Side-chain replacements in a nanobody against ribonuclease VapC

The starting design was a nanobody that lay against helices and neighbouring loops of ribonuclease VapC from Pseudomonadota, using CDR2, CDR3 and part of its framework. Every structure and every verdict on binding here came from computation rather than experiment.

Target sequence: MLKYLLDTNIVIYVIKQRPIELLATFNRHHGRMAISAITLAELIHGAEKSQFPARNLATVEDFCSRLQVLPYTDSAAMHYGGIRAALEKIGQPIGVNDLHIAAHARSHGLILVSNNLREFERVPGLLMENWLE

Starting nanobody, numbered sequentially rather than by an antibody scheme: EVQLLESGGGEVQPGGSLRLSCAASGFTFSSYAMSWYRQAPGKQREWVSTIRVDGRTLYAESVKGRFTISRDNAKNTLYLQMSSLRAEDTAVYYCAKSSDDDGLIFDDVDSWGQGTLVTVKP

The two are predicted to dock like this:
Amino acid sequence: MLKYLLDTNIVIYVIKQRPIELLATFNRHHGRMAISAITLAELIHGAEKSQFPARNLATVEDFCSRLQVLPYTDSAAMHYGGIRAALEKIGQPIGVNDLHIAAHARSHGLILVSNNLREFERVPGLLMENWLE
Amino acid sequence: EVQLLESGGGEVQPGGSLRLSCAASGFTFSSYAMSWYRQAPGKQREWVSTIRVDGRTLYAESVKGRFTISRDNAKNTLYLQMSSLRAEDTAVYYCAKSSDDDGLIFDDVDSWGQGTLVTVKP
Repeated sequence: MLKYLLDTNIVIYVIKQRPIELLATFNRHHGRMAISAITLAELIHGAEKSQFPARNLATVEDFCSRLQVLPYTDSAAMHYGGIRAALEKIGQPIGVNDLHIAAHARSHGLILVSNNLREFERVPGLLMENWLE
Repeated sequence: EVQLLESGGGEVQPGGSLRLSCAASGFTFSSYAMSWYRQAPGKQREWVSTIRVDGRTLYAESVKGRFTISRDNAKNTLYLQMSSLRAEDTAVYYCAKSSDDDGLIFDDVDSWGQGTLVTVKP
């Protein structure tokens, strides 16, 4: 059963295998992790613009074979719209892709794993962990 | 200083086999992903295969099932076992060390060997 949604920055650290303690944590939670299709889009963009796209696309494909990639849903969109409106009213917006990922996690009741908890702490009802602390 | 010294290239018949070696020095070999690349005359250098720190292996589609990458961390040596060789595999093969630069989305190559020529004769 899924428990965690990893943000894009955490995924990049796992892919780079640095720090090695993060890889151990990732391996311990096998079968309980997902990423948003939004994170996949960011990873594919990074790979496509890199010096060696074929190698980096193979790396993304290999990584994605070890967890679930969740499609972005109408439920996630409803969470996104509500959160964005609330944050705009208090003048504290979050980056668009990060907000989509946070909304996606909240719509599934998953724990968002991020190394930037200060950005996400403004999102009501979002469960969060930092695997790099 | 990082040094990567390839060997094992040569001429081979179609369907034949060849094993390339890359002797590495000047860095902690076991801490880095290592790769093979190749460059045919008049073409851009292309990725062939990578072996990661945790031992996971990745292959370009054109070589899957025919080439096997491996490493011996005790000997600081990277290998490429090539089988079922085809004329299209003719190229200079390069050993490559990945970067450890934290600012990049993915590891890039920071060091290249001089290359070893593989010729598959028709």

In CDR3, F106 nestled among target I15, G46, A47, N56 and V60, while the loop's backbone hydrogen-bonded to target K16 and R55. CDR2 reached from target Q17 to D62 and R66. In the framework, Y37 and W112 met target F52, and W47 covered target A54, R55 and A58. This design was the first reference, the running best from which each variant was made and against which it was judged.

The CDR3 replacement D101Y ranked lower than the reference. D101 had hydrogen-bonded to target K16 through its backbone, whereas the tyrosine variant could not be placed reliably. A bulky ring may have disturbed the loop shape that presented this bond.

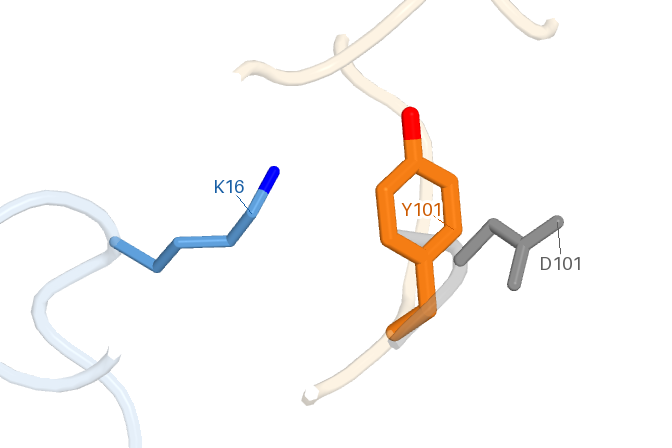
D101Y beside target K16, with the old side chain gray, the new one orange and target residues blue. In every panel, a dashed line is a polar contact in that particular model; the text follows the consensus of the predictions, so the two can differ.

With L58H, D102Q and L104Y together, the modelled interface deteriorated sharply. L58 had rested on target T59 and D62, D102 had grazed target K16 and R18, and the L104 backbone had bonded to that same lysine. No dependable pose emerged, and the loss could not be assigned to one replacement.

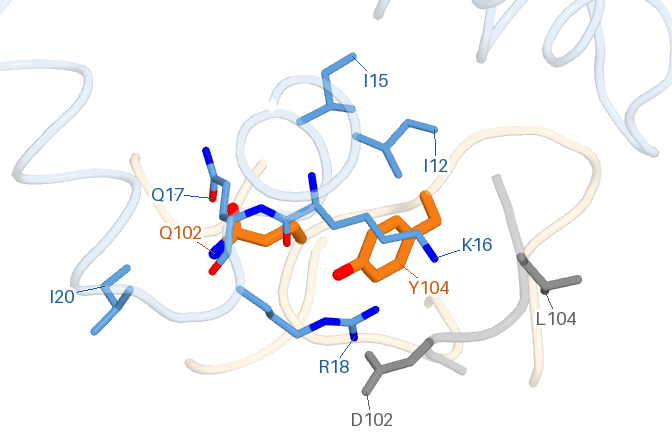
L104Y and D102Q laid onto the reference pose, with target I12, I15, K16, Q17, R18 and I20.

Pairing T50W in CDR2 with D101W gave a variant far inferior by the score. T50 had only brushed target R55, and D101 had supplied its backbone bond to target K16. Two tryptophans may have been too large for these sites, although the pose was too uncertain to show it.

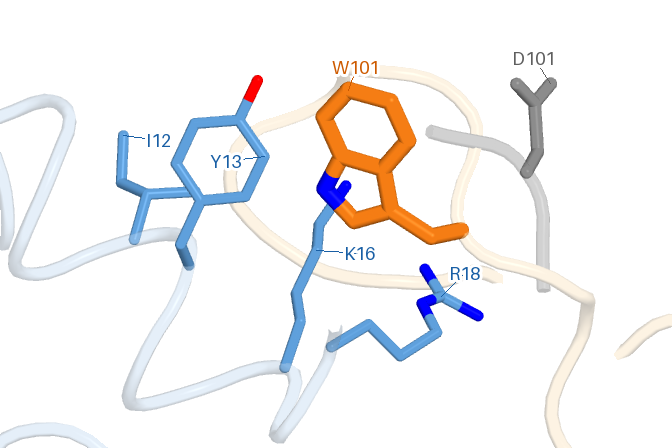
D101W laid onto the reference pose, with target I12, Y13, K16 and R18.

D107T, in CDR3, ranked about level with the reference and was not kept. Aspartate had made a salt bridge with target R18 and a backbone hydrogen bond to target R55, which threonine scarcely reached. Binder S31 and Y32 picked up contacts with target R18, perhaps offsetting the loss.

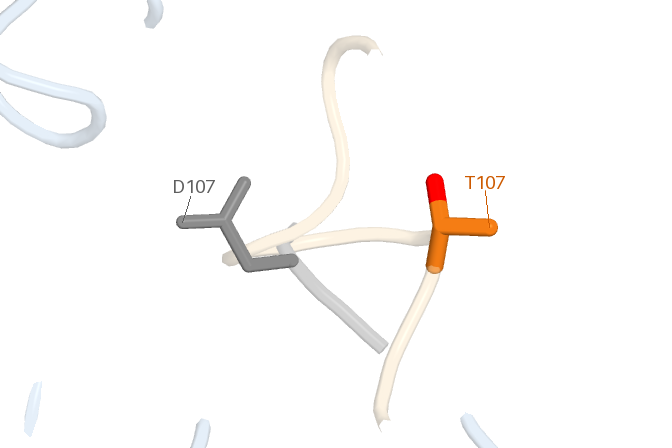
D107T, with the old binder laid onto the new pose and no target residue near enough to draw.

The CDR3 pair S98I and F106I came out behind in the prediction. S98 had hardly touched target R55, but F106 had filled the site lined by target I15, G46, A47 and V60. A smaller, branched side chain plausibly filled it less well, but the pose was unreliable and neither replacement was tested alone.

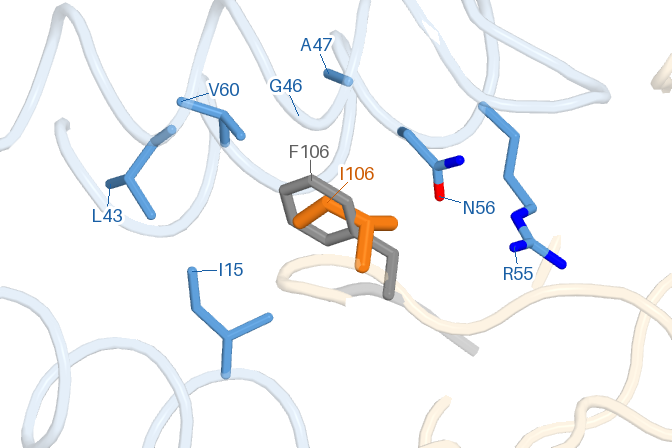
F106I among target I15, L43, G46, A47, R55, N56 and V60.

R52F, in CDR2, was far superior by the score and became the reference. Arginine had hydrogen-bonded to the backbone of target I15 and leaned on Q17. Phenylalanine only skimmed those residues and target T59, while binder L58 gained packing against target A58. These light contacts did not explain so large a gain. One possibility was relief from holding a positive charge near a surface already bearing target K16, R18 and R55.

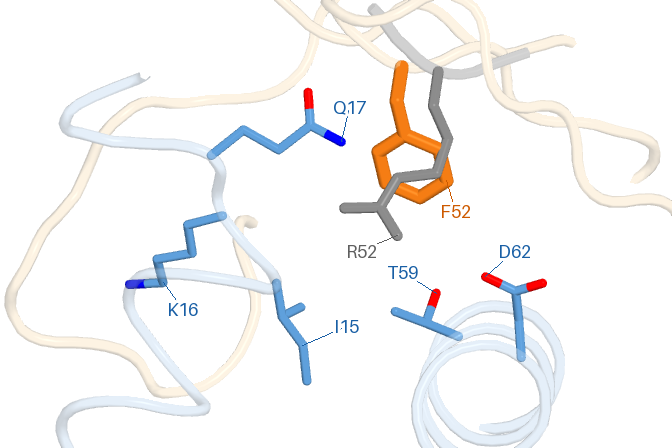
R52F with target I15, K16, Q17, T59 and D62.

A variant combining S35R, L58D and D101E ranked far lower than this new reference. S35, in CDR1, had bordered target R55, L58 had covered target A58, T59 and D62, and D101 had kept its bond to target K16. Arginine near R55 and aspartate near D62 suggested charge repulsion, but no trustworthy pose was available to confirm it.

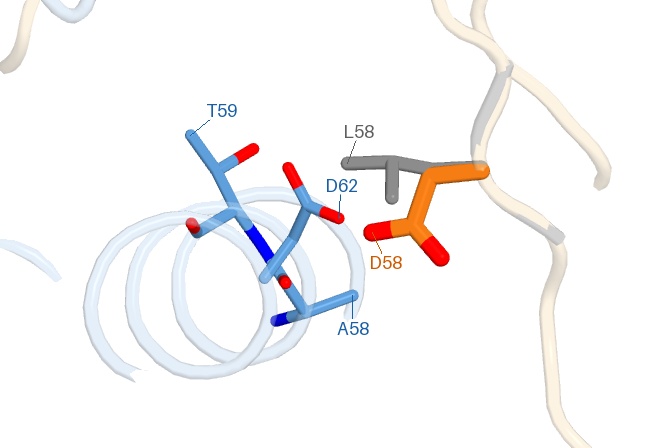
L58D laid onto the reference pose, with target A58, T59 and D62.

V53I left the modelled interface about as good as before, and the reference stood. Valine had sat at the edge of target Q17 and I20, and with isoleucine this part of the CDR2 backbone hydrogen-bonded to Q17. The extra carbon appeared to be tolerated without clear benefit.

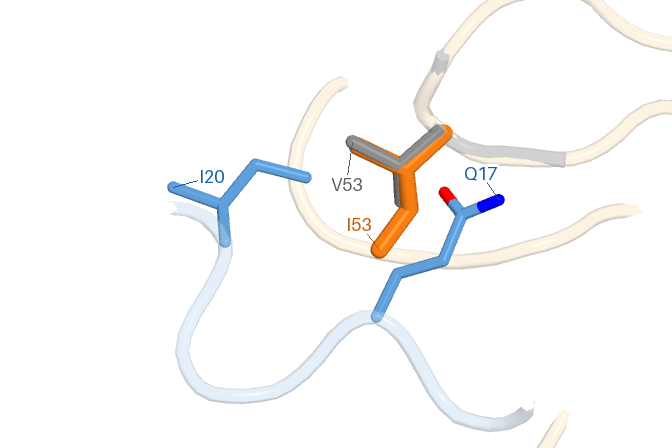
V53I beside target Q17 and I20.

Together, F52R, D102I and I105S came out far behind in the prediction. Arginine regained its contacts with target I15 and Q17. Position 102 exchanged a salt bridge to target R18, present in this reference, for packing on target Y13 and K16. Position 105 traded packing on target I12 for a backbone bond to K16. Given the result of R52F alone, the returning arginine probably accounted for much of the decline.

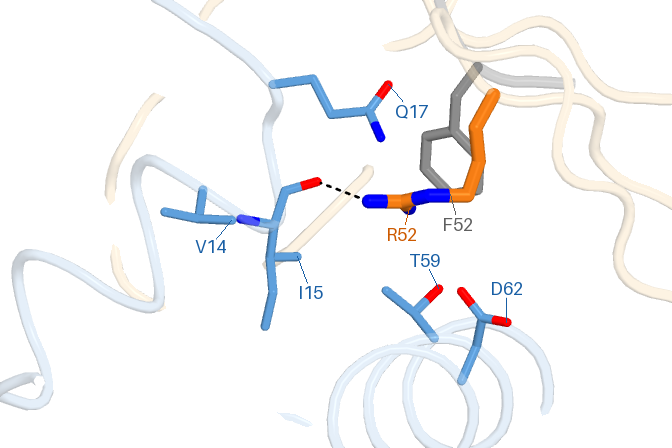
F52R with target V14, I15, Q17, T59 and D62.

V53I with I105Q was roughly equal by the score and was set aside. I53 both bonded to and lay against target Q17, while position 105 gave up target I12 for a backbone bond to K16. Elsewhere, a hydrogen bond to target K16 passed from binder L104 to G103, and one to target R55 from binder Y37 to T50, suggesting an even exchange.

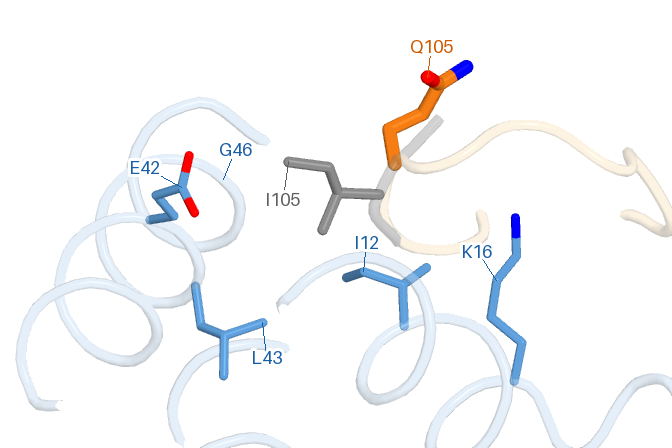
I105Q with target I12, K16, E42, L43 and G46.

I105E alone ranked alongside the reference and did not displace it. Glutamate lost the packing on target I12, rearranged the hydrogen bonds much as glutamine had, and added a salt bridge to target K49. Surface ion pairs often barely repay the cost of shedding water, which may explain why this one brought no advantage.

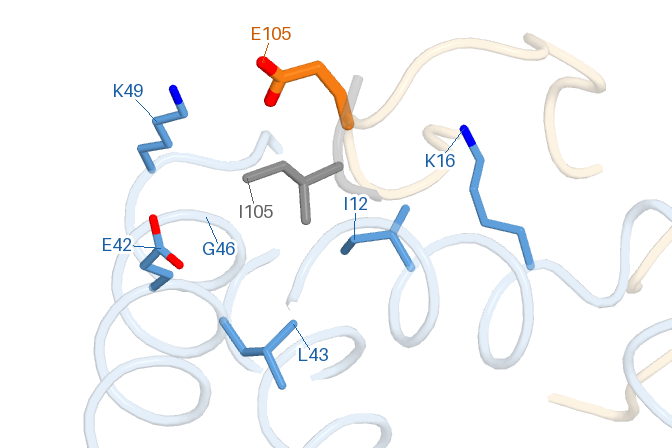
I105E with target I12, K16, E42, L43, G46 and K49.

The prediction for F52L with D101N was essentially a tie, so neither was retained. Leucine packed against target Q17, which phenylalanine had only skimmed, and asparagine preserved the backbone bond to target K16. Apparently binder position 52 did not require a ring, nor position 101 a charge.

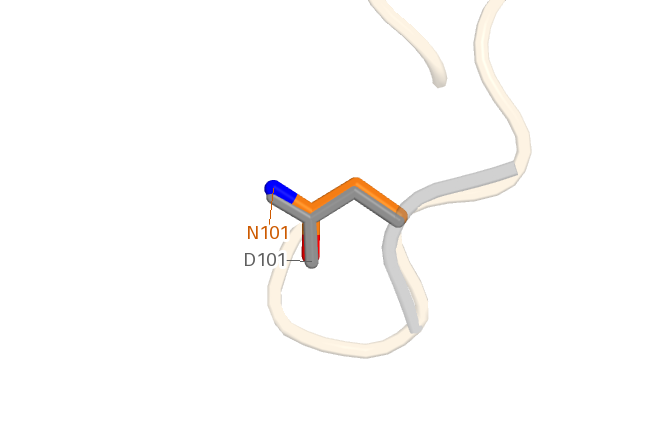
D101N, with no target residue close enough to draw.

With S98D and V109P in CDR3, the modelled interface improved, and both entered the reference. Where serine had barely reached target R55, aspartate formed a salt bridge. Proline maintained valine's packing on target F52, and the adjacent binder D108 gained hydrogen bonds to target N56 and the backbone of Q51. Charge pairing and a stiffer loop could each have helped, but their effects were not separated.

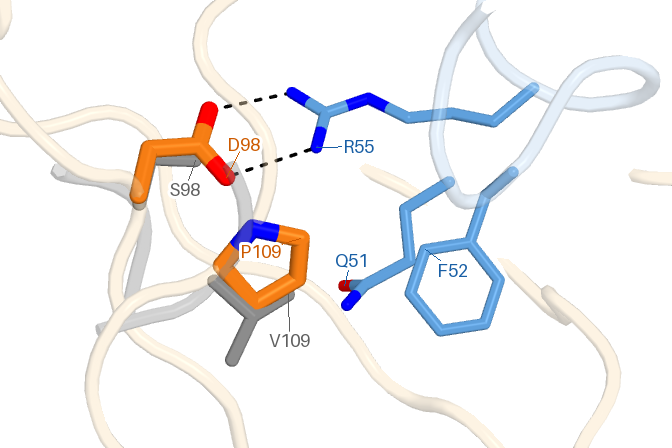
V109P and S98D with target Q51, F52 and R55.

The combination A33I, V53I and I105E came out ahead in the prediction and was carried forward. In CDR1, A33 had made no steady contact, whereas I33 rested on target K16. I53 kept the backbone bond to target Q17 that valine now made and added packing on Q17 and I20. E105 again exchanged target I12 for a backbone bond to K16. Because V53I and I105E had each been neutral earlier, A33I was a plausible contributor, though the replacements may have depended on one another or on the altered CDR3.

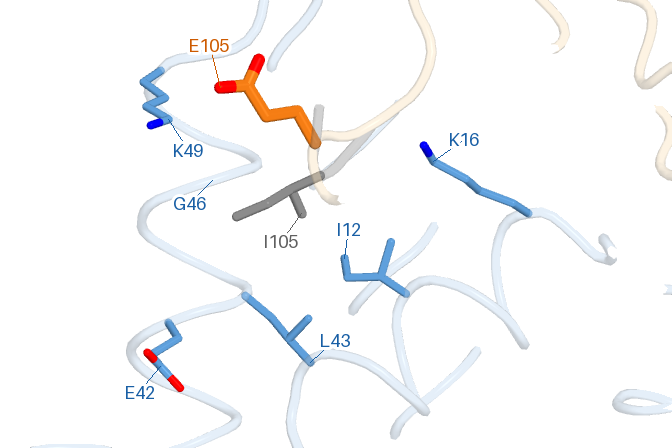
I105E in the triple variant, with target I12, K16, E42, L43, G46 and K49.

F52Y in the binder ranked about the same as the reference, which kept its phenylalanine. Both rings lay against target Q17, and tyrosine added a hydrogen bond to target T59. That bond may merely have replaced one to water.

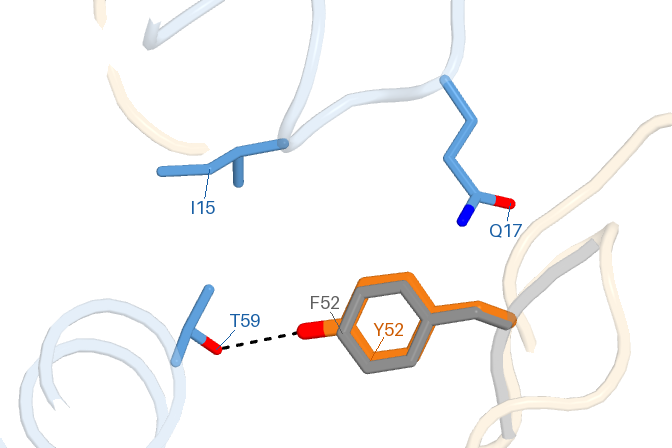
F52Y with target I15, Q17 and T59.

The best design overall carried A33I, R52F, V53I, S98D, I105E and V109P. It ranked far higher than the start, and its interface was predicted with confidence.

Final sequence: EVQLLESGGGEVQPGGSLRLSCAASGFTFSSYIMSWYRQAPGKQREWVSTIFIDGRTLYAESVKGRFTISRDNAKNTLYLQMSSLRAEDTAVYYCAKDSDDDGLEFDDPDSWGQGTLVTVKP

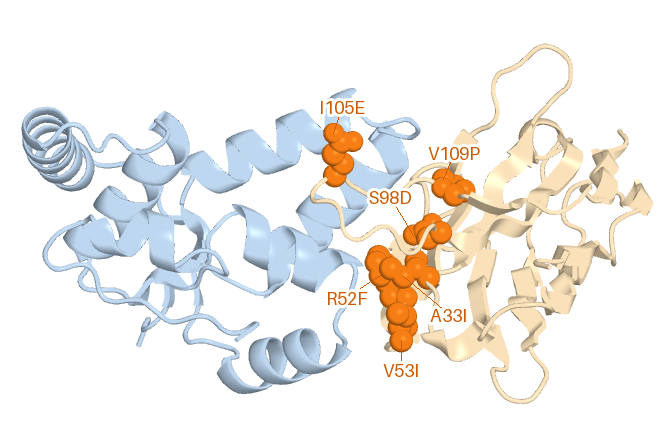
The final complex, with the target pale blue, the binder pale orange and side chains that differ from the start as orange spheres.

Against this target, the predictions most clearly favored an uncharged, largely hydrophobic side chain at binder position 52, beside target Q17, with phenylalanine, leucine and tyrosine ranking alike. They also favored two groups of residues: D98 opposite target R55 with P109 on target F52, and I33 and I53 on target K16, Q17 and I20, accompanied by E105. Position 105 itself accepted isoleucine, glutamine or glutamate. The rest of the modelled interface relied on aromatic F106 in its largely nonpolar site, L58 and R56 beside target D62, framework Y37, W47 and W112, and CDR3 backbone bonds to target K16 and R18.

The predictions disfavored arginine at binder position 52 and a bulky ring at 101. On the weaker evidence of combined replacements, they also argued against polar residues at 58, arginine at 35, tryptophan at 50 and a smaller side chain at 106. An added hydrogen bond or salt bridge did not by itself ensure stronger predicted binding.